# Side-chain substitutions in a minibinder against a Rugamonas Cache domain protein

Target, a Cache domain-containing protein from Rugamonas: MMRRLFLRAALLLAAGGYLHGAGAAEGHATLDEAQAMVRKAAAYLKKNGIDKAVAEVNQPKGQFVDRDLYVTILDGKNINLAHGANQKLVGKDLSEMRDADGTYIARQRNEVLKTKNEGSINYRFLNPVSGKIEPKTMFFTKVDGYVVSCGAYTP

Starting binder, 70 residues: QKEEEKRRKLYEELEDIYEELQQLKSAGSSASSSDREEVKKEIDELRKLAEDDPQVMFLLEMVLQRFGNV

Predicted complex (target, then binder):
Amino acid sequence: MMRRLFLRAALLLAAGGYLHGAGAAEGHATLDEAQAMVRKAAAYLKKNGIDKAVAEVNQPKGQFVDRDLYVTILDGKNINLAHGANQKLVGKDLSEMRDADGTYIARQRNEVLKTKNEGSINYRFLNPVSGKIEPKTMFFTKVDGYVVSCGAYTP
Amino acid sequence: QKEEEKRRKLYEELEDIYEELQQLKSAGSSASSSDREEVKKEIDELRKLAEDDPQVMFLLEMVLQRFGNV
């Protein structure tokens, strides 16, 4: 547990300067951008079908990845069919995924989807660009029995 | 209660590994082979500690993809 602290001796200087610039996360996508991305991916799925949508979403440098935005597509059993941040995550069952605080992400999304075709939820999750557990708003919509999602981190 | 605390500690270790990988990437060829091997051992320890927790492995793979060439 404490063994890694000796490798970290140089971190202190960076943290001080970083705190002064707390509002300057320039690579950070906005909530409007995340909502636009989910709508773009949903339209793509509707027009081109699930196979083309999965192939396109799984491209890490494709049109459905932008800064810290990435799209995911789940089937009706919460199986991850496509993940823009890491396609090795395809096939994983996300029904029991919890955030760092123990929040059940899929359960909260599925409660919204009981009464609406789209919506958003909030939870804390790892930001793969910053490496920190950060607040996130996830936008999602149902399209042809699939759930298309994209979130923005709101530090 | 114990499972929640174990999960939080594993997330903290994940953040530590991310920072170490960033330092290795920033140092490039200046990083010693022993520094690289120590980080590799820490990743292997996290995989072992989290082998029955597919969510932590999910998050670890997200971090490793970010640094795939380090």
């Amino acid at each position: 547990m404490m063994r890694r602290l000796f490798l970290r001796a140089a971190l202190l200087l960076a943290a001080g300067g970083y705190l002064h610039g707390a509002g300057a996360a320039e690579g950070h996508a906005t909530l409007d951008e995340a909502q636009a991305m989910v709508r773009k991916a949903a339209a793509y799925l509707k027009k081109n079908g699930i196979d083309k949508a999965v192939a396109e979403v799984n491209q890490p440098k494709g049109q459905f990845v932008d800064r810290d935005l990435y799209v995911t597509i789940l089937d009706g059993k919460n199986i991850n069919l496509a993940h823009g941040a890491n396609q090795k995550l395809v096939g994983k069952d996300l029904s029991e995924m919890r955030d760092a605080d123990g929040t059940y992400i899929a359960r909260q999304r599925n409660e919204v989807l009981k009464t609406k075709n789209e919506g958003s939820i909030n939870y804390r999750f790892l930001n793969p660009v910053s490496g920190k557990i950060e607040p996130k708003t996830m936008f999602f919509t149902k399209v042809d029995g699939y759930v298309v999602s994209c979130g923005a981190y709101t530090p | 209660q114990k499972e929640e605390e174990k999960r939080r500690k594993l997330y903290e270790e994940l953040e530590d590994i991310y920072e170490e990988l960033q330092q290795l990437k920033s140092a490039g060829s200046s990083a010693s082979s022993s520094d690289r091997e120590e980080v590799k051992k820490e990743i292997d320890e996290l995989r072992k500690l989290a082998e029955d927790d597919p969510q932590v492995m999910f998050l670890l793979e997200m971090v490793l993809q970010r640094f795939g060439n380090v």

The site includes target residues Gly84 to Leu89, a loop running through Arg98 and Ala100, and two strands and their connecting turn, from Phe125 to Ile133. Binder helices 1 and 3 cover these surfaces, while helices 1 and 2 also meet the target's arginine-rich N-terminal segment. All structures and outcomes are computational, decided by prediction rather than by assay. Each mutant is compared with its parent, the best design up to that point.

## Helix 1 and the target loops

The first mutant changes both arginine 8 and tyrosine 11 to methionine. Binder Arg8 has no steady contact, whereas Tyr11 hydrogen-bonds to the backbone of target Arg98 and packs against Ala100. With the parent as the baseline, the pair lowers predicted affinity and is dropped. No reliable pose emerges. Losing the tyrosine ring and hydroxyl is a plausible cause, although neither substitution is tested alone.

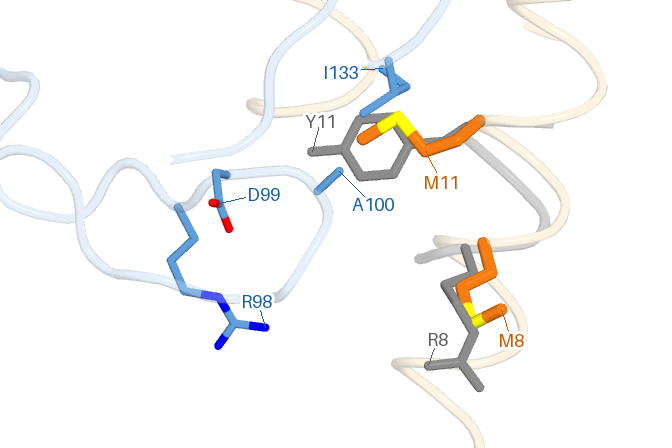
Arginine 8 and tyrosine 11 to methionine near target Arg98, Ala100 and Ile133, with old side chains gray, new ones orange and target residues blue. In every panel, a dashed line is a polar contact in that particular model; the text counts only contacts that most of the models share.

The next combines glutamate 15 to leucine with glutamate 61 to glutamine. Binder Glu15 lies against target Ile133 and hydrogen-bonds to its backbone, while the main chain of Glu61 bonds to target Asn86. For this binder, the combination hinders predicted binding, and its placement becomes uncertain. Leucine cannot form a side-chain hydrogen bond, which may matter, but the change at 61 could also contribute.

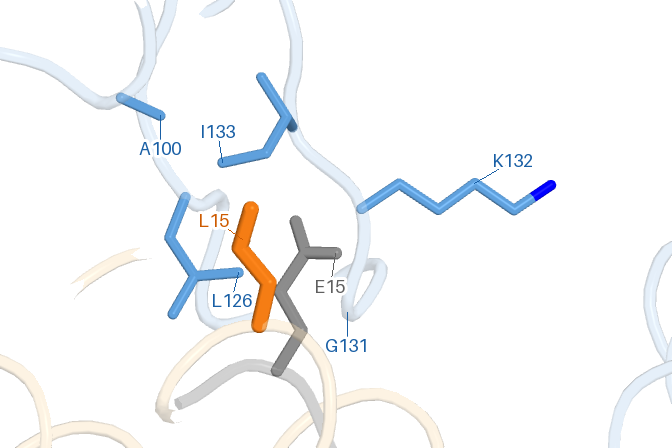
Glutamate 15 to leucine beside target Lys132 and Ile133.

Aspartate 16 to phenylalanine replaces a residue that only grazes target Arg4 and Arg8. In its presence, modelled binding appears diminished, and the parent stays. The complex is too uncertain to assign new contacts, but an acid probably suits these positive neighbours better than an aromatic ring does.

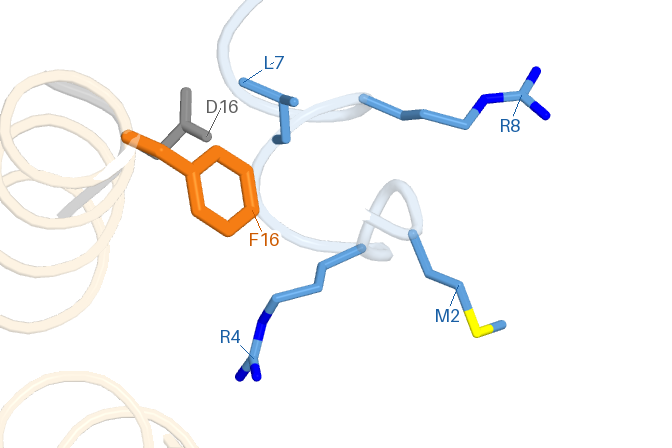
Aspartate 16 to phenylalanine near target Arg4 and Arg8.

Tyrosine 18 to phenylalanine removes a hydroxyl. The tyrosine hydrogen-bonds to the backbone of target Pro128 and Val129 and rests on Val129, Ser130 and Gly131. When this substitution is applied, contact with the target is predicted to strengthen, and the mutant becomes the parent. Binder Phe18 keeps the packing on Ser130 and Gly131 without the hydrogen bonds. Those bonds may not repay the cost of stripping water from the hydroxyl.

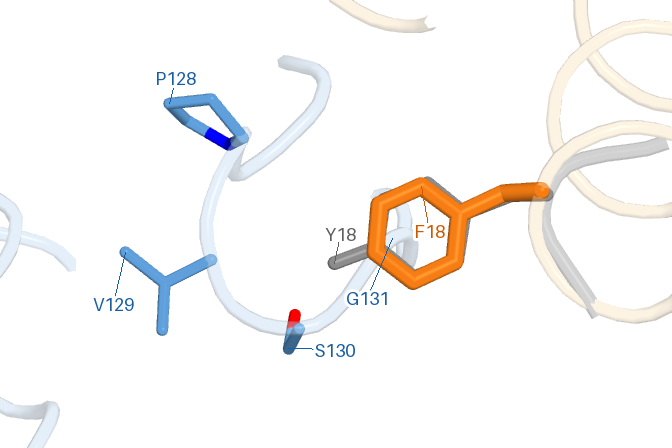
Tyrosine 18 to phenylalanine at the target turn from Pro128 to Gly131.

## Helix 3 and the surface around target Phe125

Phenylalanine 58 to alanine removes a ring that contacts target His83, Leu89, Leu94, Met97 and Phe125. This mutant underperforms the parent in predicted binding and is set aside. It has no dependable pose, suggesting that, with binder Leu59 alongside, the ring supplies packing that nothing else replaces.

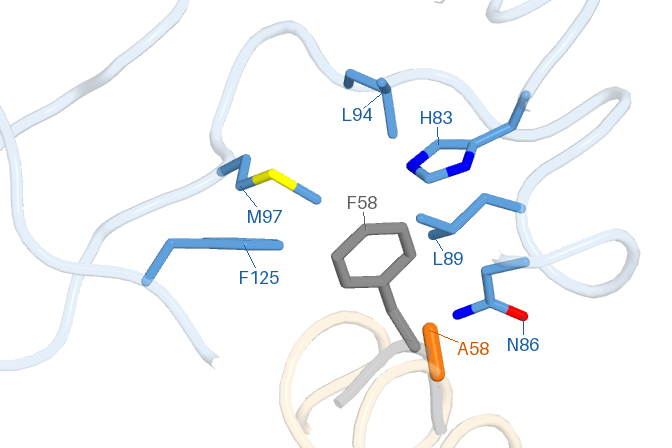
Phenylalanine 58 to alanine among target His83, Leu89, Leu94, Met97 and Phe125.

Phenylalanine 58 to aspartate removes the same ring, this time together with leucine 59 to methionine. Binder Leu59 touches target Phe125. Relative to the parent, the pair raises predicted affinity, and both substitutions are carried forward.

The binder shifts, with Asp58 bonding through its main chain to target Asn86 and Met59 reaching target Ala100, Phe125, Leu126 and Ile133. Binder Gln65 and Arg66 gain hydrogen bonds to the backbone of target Gln87 and Pro128, respectively, while binder Arg7 loses contacts with the Arg98 loop. Flexible methionine may supply an alternative hydrophobic anchor, although the gain belongs to the pair.

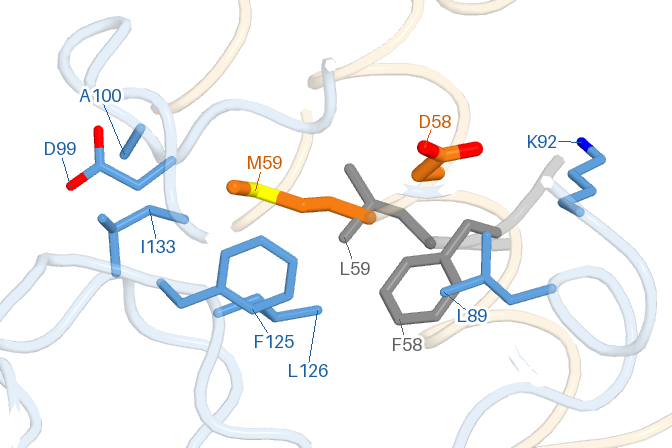
Phenylalanine 58 to aspartate and leucine 59 to methionine, with target Leu89, Ala100, Phe125, Leu126 and Ile133.

Glutamine 65 to asparagine shortens a side chain that packs on target Asn86 and hydrogen-bonds to the backbone of Ala85 and Gln87. The substitution hinders modelled binding and is not kept. Only the bond to Ala85 survives, so the shorter amide probably cannot span both backbone sites.

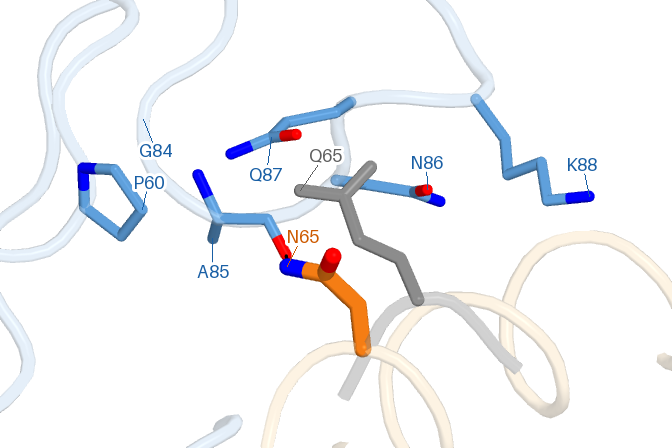
Glutamine 65 to asparagine beside target Ala85, Asn86 and Gln87.

The following mutant pairs glutamine 65 to asparagine with methionine 59 to glutamine, altering both that backbone bridge and the contact with target Ala100, Phe125, Leu126 and Ile133. Predicted binding appears greatly diminished, and the parent is retained. No credible pose is found. The loss exceeds that from binder Asn65 alone, suggesting that a polar amide at 59 suits this hydrophobic patch poorly, despite being close to methionine in size.

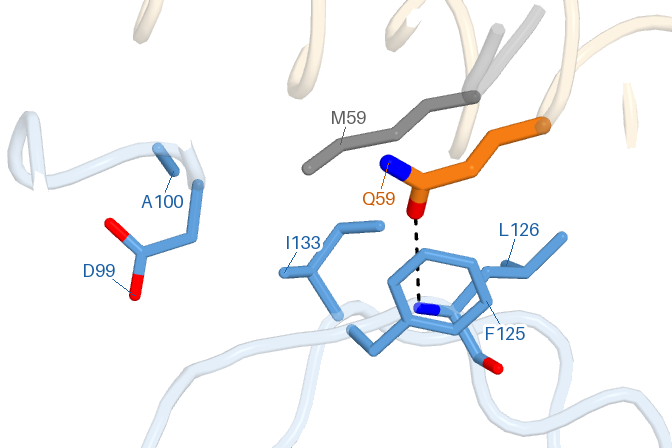
Methionine 59 to glutamine near target Ala100, Phe125, Leu126 and Ile133.

## The flanks of the interface

Glutamine 23 to lysine places a charge on a residue that lies against target Phe6 and Leu11. With it, contact is expected to weaken sharply, and the mutant is discarded. Binder Lys23 finds no steady partner and the pose moves. Binder Asp58 gains contact with target Leu89, but Val63 leaves target Leu126 and Gln65 loses its bond to target Ala85. A positive charge may be unwelcome beside a segment that is both hydrophobic and arginine-rich.

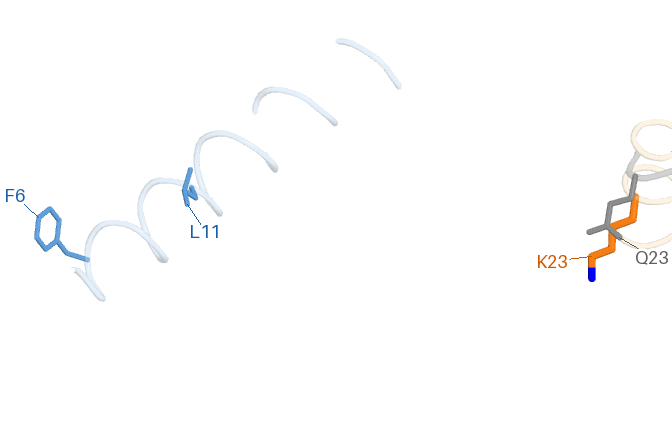
Glutamine 23 to lysine near target Phe6 and Leu11.

Glutamate 15 to aspartate is combined with valine 39 to arginine. Binder Glu15 packs on target Lys132 and bonds to the Ile133 backbone, while Val39 just brushes target Leu5. This mutant falls far short of the parent in predicted binding and cannot be placed reliably. Aspartate may be too short for the backbone bond, or arginine may be repelled by the target's N-terminal charges. The two effects cannot be separated.

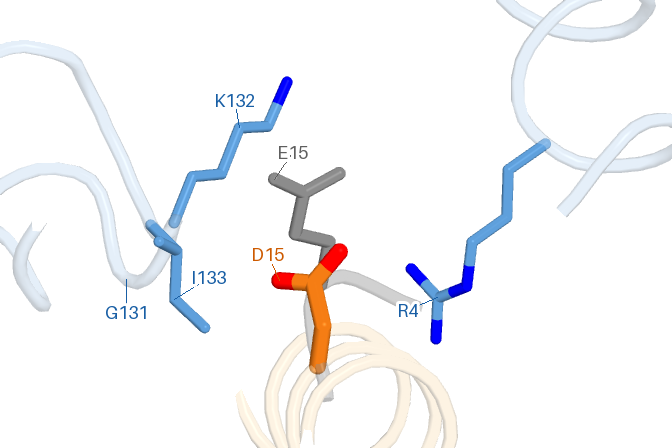
Glutamate 15 to aspartate beside target Lys132 and Ile133.

Arginine 66 to methionine replaces a residue that both packs on target Pro128 and hydrogen-bonds to its backbone. Against the parent, it greatly lowers predicted affinity and is dropped. Binder Met66 keeps the packing but lacks the bond. As the pose shifts, binder Met62, Val63 and Gln65 lose contacts with target Pro128, Leu126 and Ala85, respectively. The arginine's hydrogen bond therefore seems to help position helix 3.

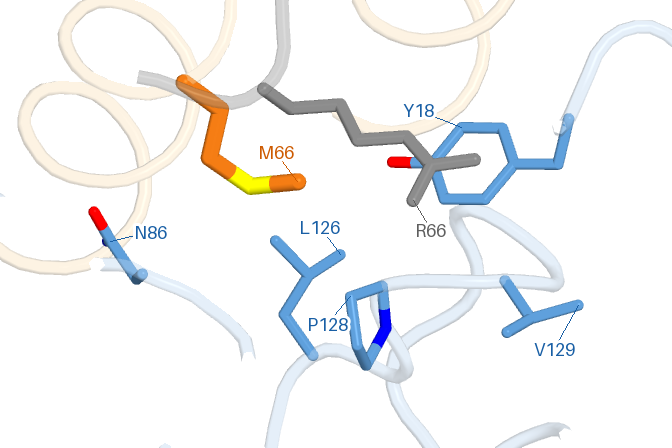
Arginine 66 to methionine near target Leu126, Pro128 and Val129.

Glutamate 20 to leucine changes a residue resting on target Leu5. For this binder, it severely hinders predicted binding, so the glutamate stays. Binder Leu20 meets target Arg8 in an altered pose. Binder Gln55 and Asp58 gain contacts, but Met59, Met62 and Gln65 lose theirs with target Ala100, Leu126 and Ala85, respectively. Removing an acid near the target's arginines may be responsible, though the local contacts do not explain so large an effect.

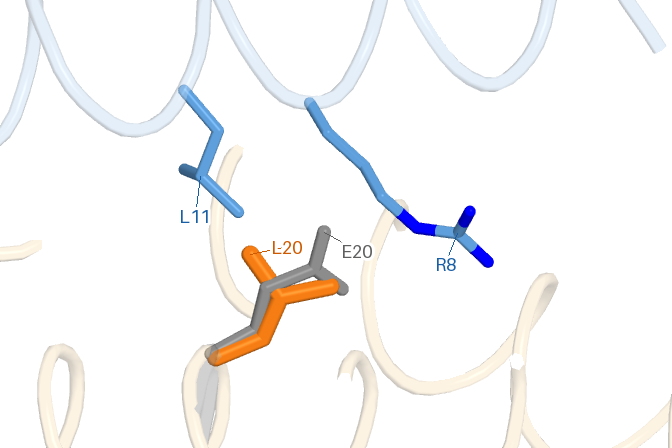
Glutamate 20 to leucine near target Arg8 and Leu11, with the old binder laid onto the new pose.

## Helix 3 between target Asn86 and Arg98

Aspartate 58 to alanine trims a residue whose main chain bonds to target Asn86. In the presence of alanine, modelled binding appears enhanced, and this mutant becomes the parent. The bond persists and binder Ala58 adds packing on target Leu89, probably because a methyl group suits that leucine better than a carboxylate does. Alanine fared worse earlier, but it was then replacing phenylalanine, in a binder without Met59 and before the change in pose.

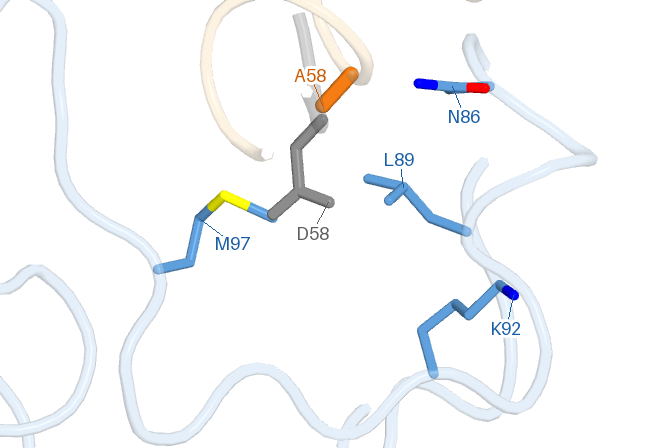
Aspartate 58 to alanine near target Asn86 and Leu89.

Glutamine 55 to threonine and glutamate 61 to aspartate shorten residues that lie against target Arg98 and Lys88, respectively. When both are applied, contact is predicted to strengthen greatly, and both are carried forward.

Binder Thr55 keeps the packing and adds a hydrogen bond to the Arg98 backbone, while Asp61 stays on Lys88. Binder Phe18 gains contact with target Val129, although Met62 leaves target Leu126 and Gln65 loses its bond to target Ala85. The compact threonine may hold a hydrogen-bonding group in place more readily than glutamine, but its share of the gain is not isolated.

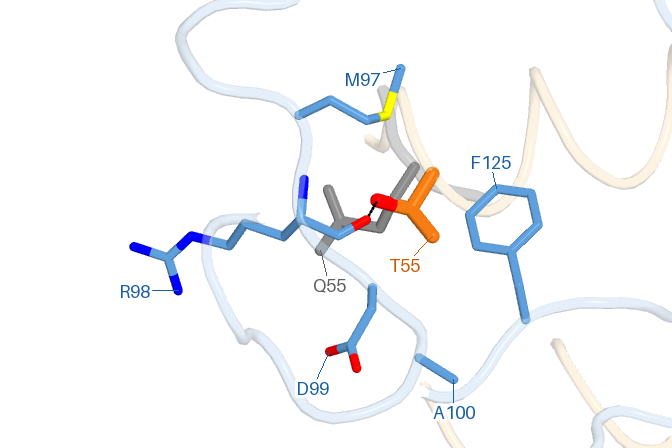
Glutamine 55 to threonine beside target Met97, Arg98 and Asp99.

## Outer positions and the target turn

Serine 26 to aspartate and lysine 41 to arginine change residues with no lasting target contact. The mutant roughly matches the parent in predicted binding, and the parent is kept. Neither new side chain engages the target, which probably explains the neutral result.

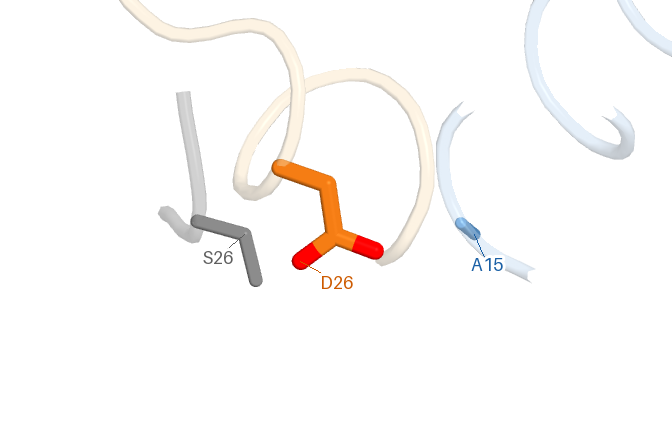
Serine 26 to aspartate, with target Ala15.

Valine 63 to tyrosine enlarges a residue in marginal contact with target Leu126. Compared with the parent, it lowers predicted affinity steeply and is not adopted. No reliable pose remains. A light contact need not mean spare room, and the ring may crowd the target strand or the binder's own helices.

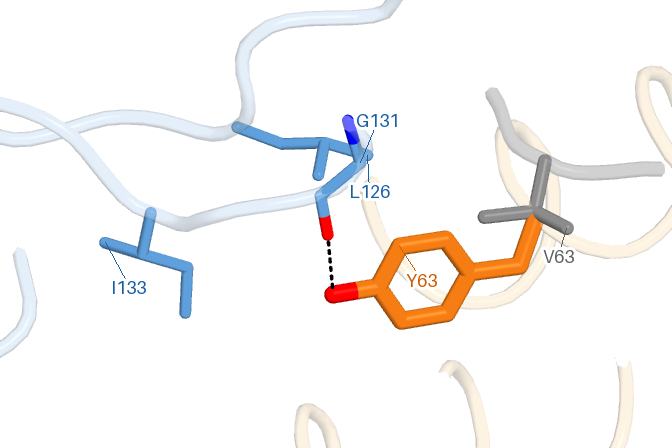
Valine 63 to tyrosine near target Leu126, Gly131 and Ile133.

Phenylalanine 18 to tyrosine is paired with leucine 24 to methionine. Binder Phe18 covers target Pro128 through Gly131, while Leu24 has no steady contact. The pair hinders predicted binding and is dropped.

Binder Tyr18 again bonds to the backbone of target Pro128 and Val129, but the pose moves. Binder Glu15 and Met62 gain packing, while Asp16 loses its salt bridge to target Arg4 and Met59 leaves target Ala100. This agrees with the earlier preference for phenylalanine, although Met24 may contribute.

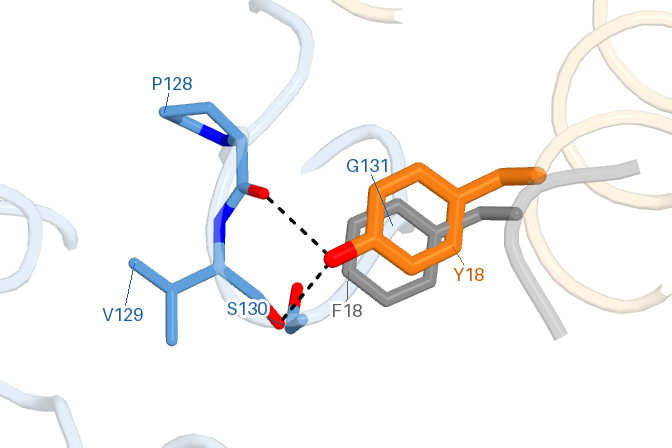
Phenylalanine 18 to tyrosine at target Pro128, Val129, Ser130 and Gly131.

## The resulting interface

The best design carries Phe18, Thr55, Ala58, Met59 and Asp61. Its interface is modelled with confidence, and its predicted binding is far better than that of the starting binder.

Final binder: QKEEEKRRKLYEELEDIFEELQQLKSAGSSASSSDREEVKKEIDELRKLAEDDPTVMAMLDMVLQRFGNV

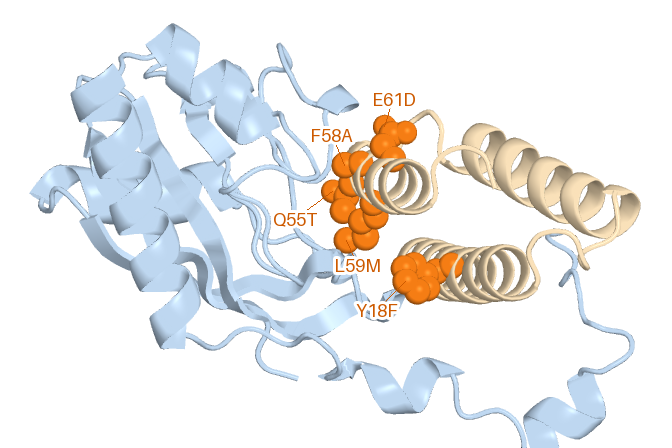
The final complex, with the target pale blue, the binder pale orange and side chains that differ from the start as orange spheres.

The predictions favor a hydrophobic centre on this target. Binder Met59 covers target Ala100, Phe125, Leu126 and Ile133, and binder Met62 packs on target Tyr70, Phe125 and Pro128. With Met59 present, a small nonpolar residue at 58 suits target Leu89. At the target turn, position 18 does best with an aromatic ring lacking a hydroxyl.

Around this centre, they favor side chains that reach the target backbone. Binder Gln65 bonds to target Gly84 and Gln87, and binder Arg66 to target Pro128, each supported by a single substitution. Binder Tyr11, Glu15 and Thr55 bond to target Ala100, Ile133 and Arg98, respectively, though these positions are tested only in pairs, as is Asp61 beside target Lys88. Acids at binder positions 16 and 20 suit target Arg4.

The predictions disfavor a polar amide at 59, a bulky ring at 63, a shorter side chain at 65 and loss of the hydrogen-bond donor at 66. Facing the target's N-terminal segment, they also disfavor hydrophobic replacements for the acids at 16 and 20, and a positive charge at 23.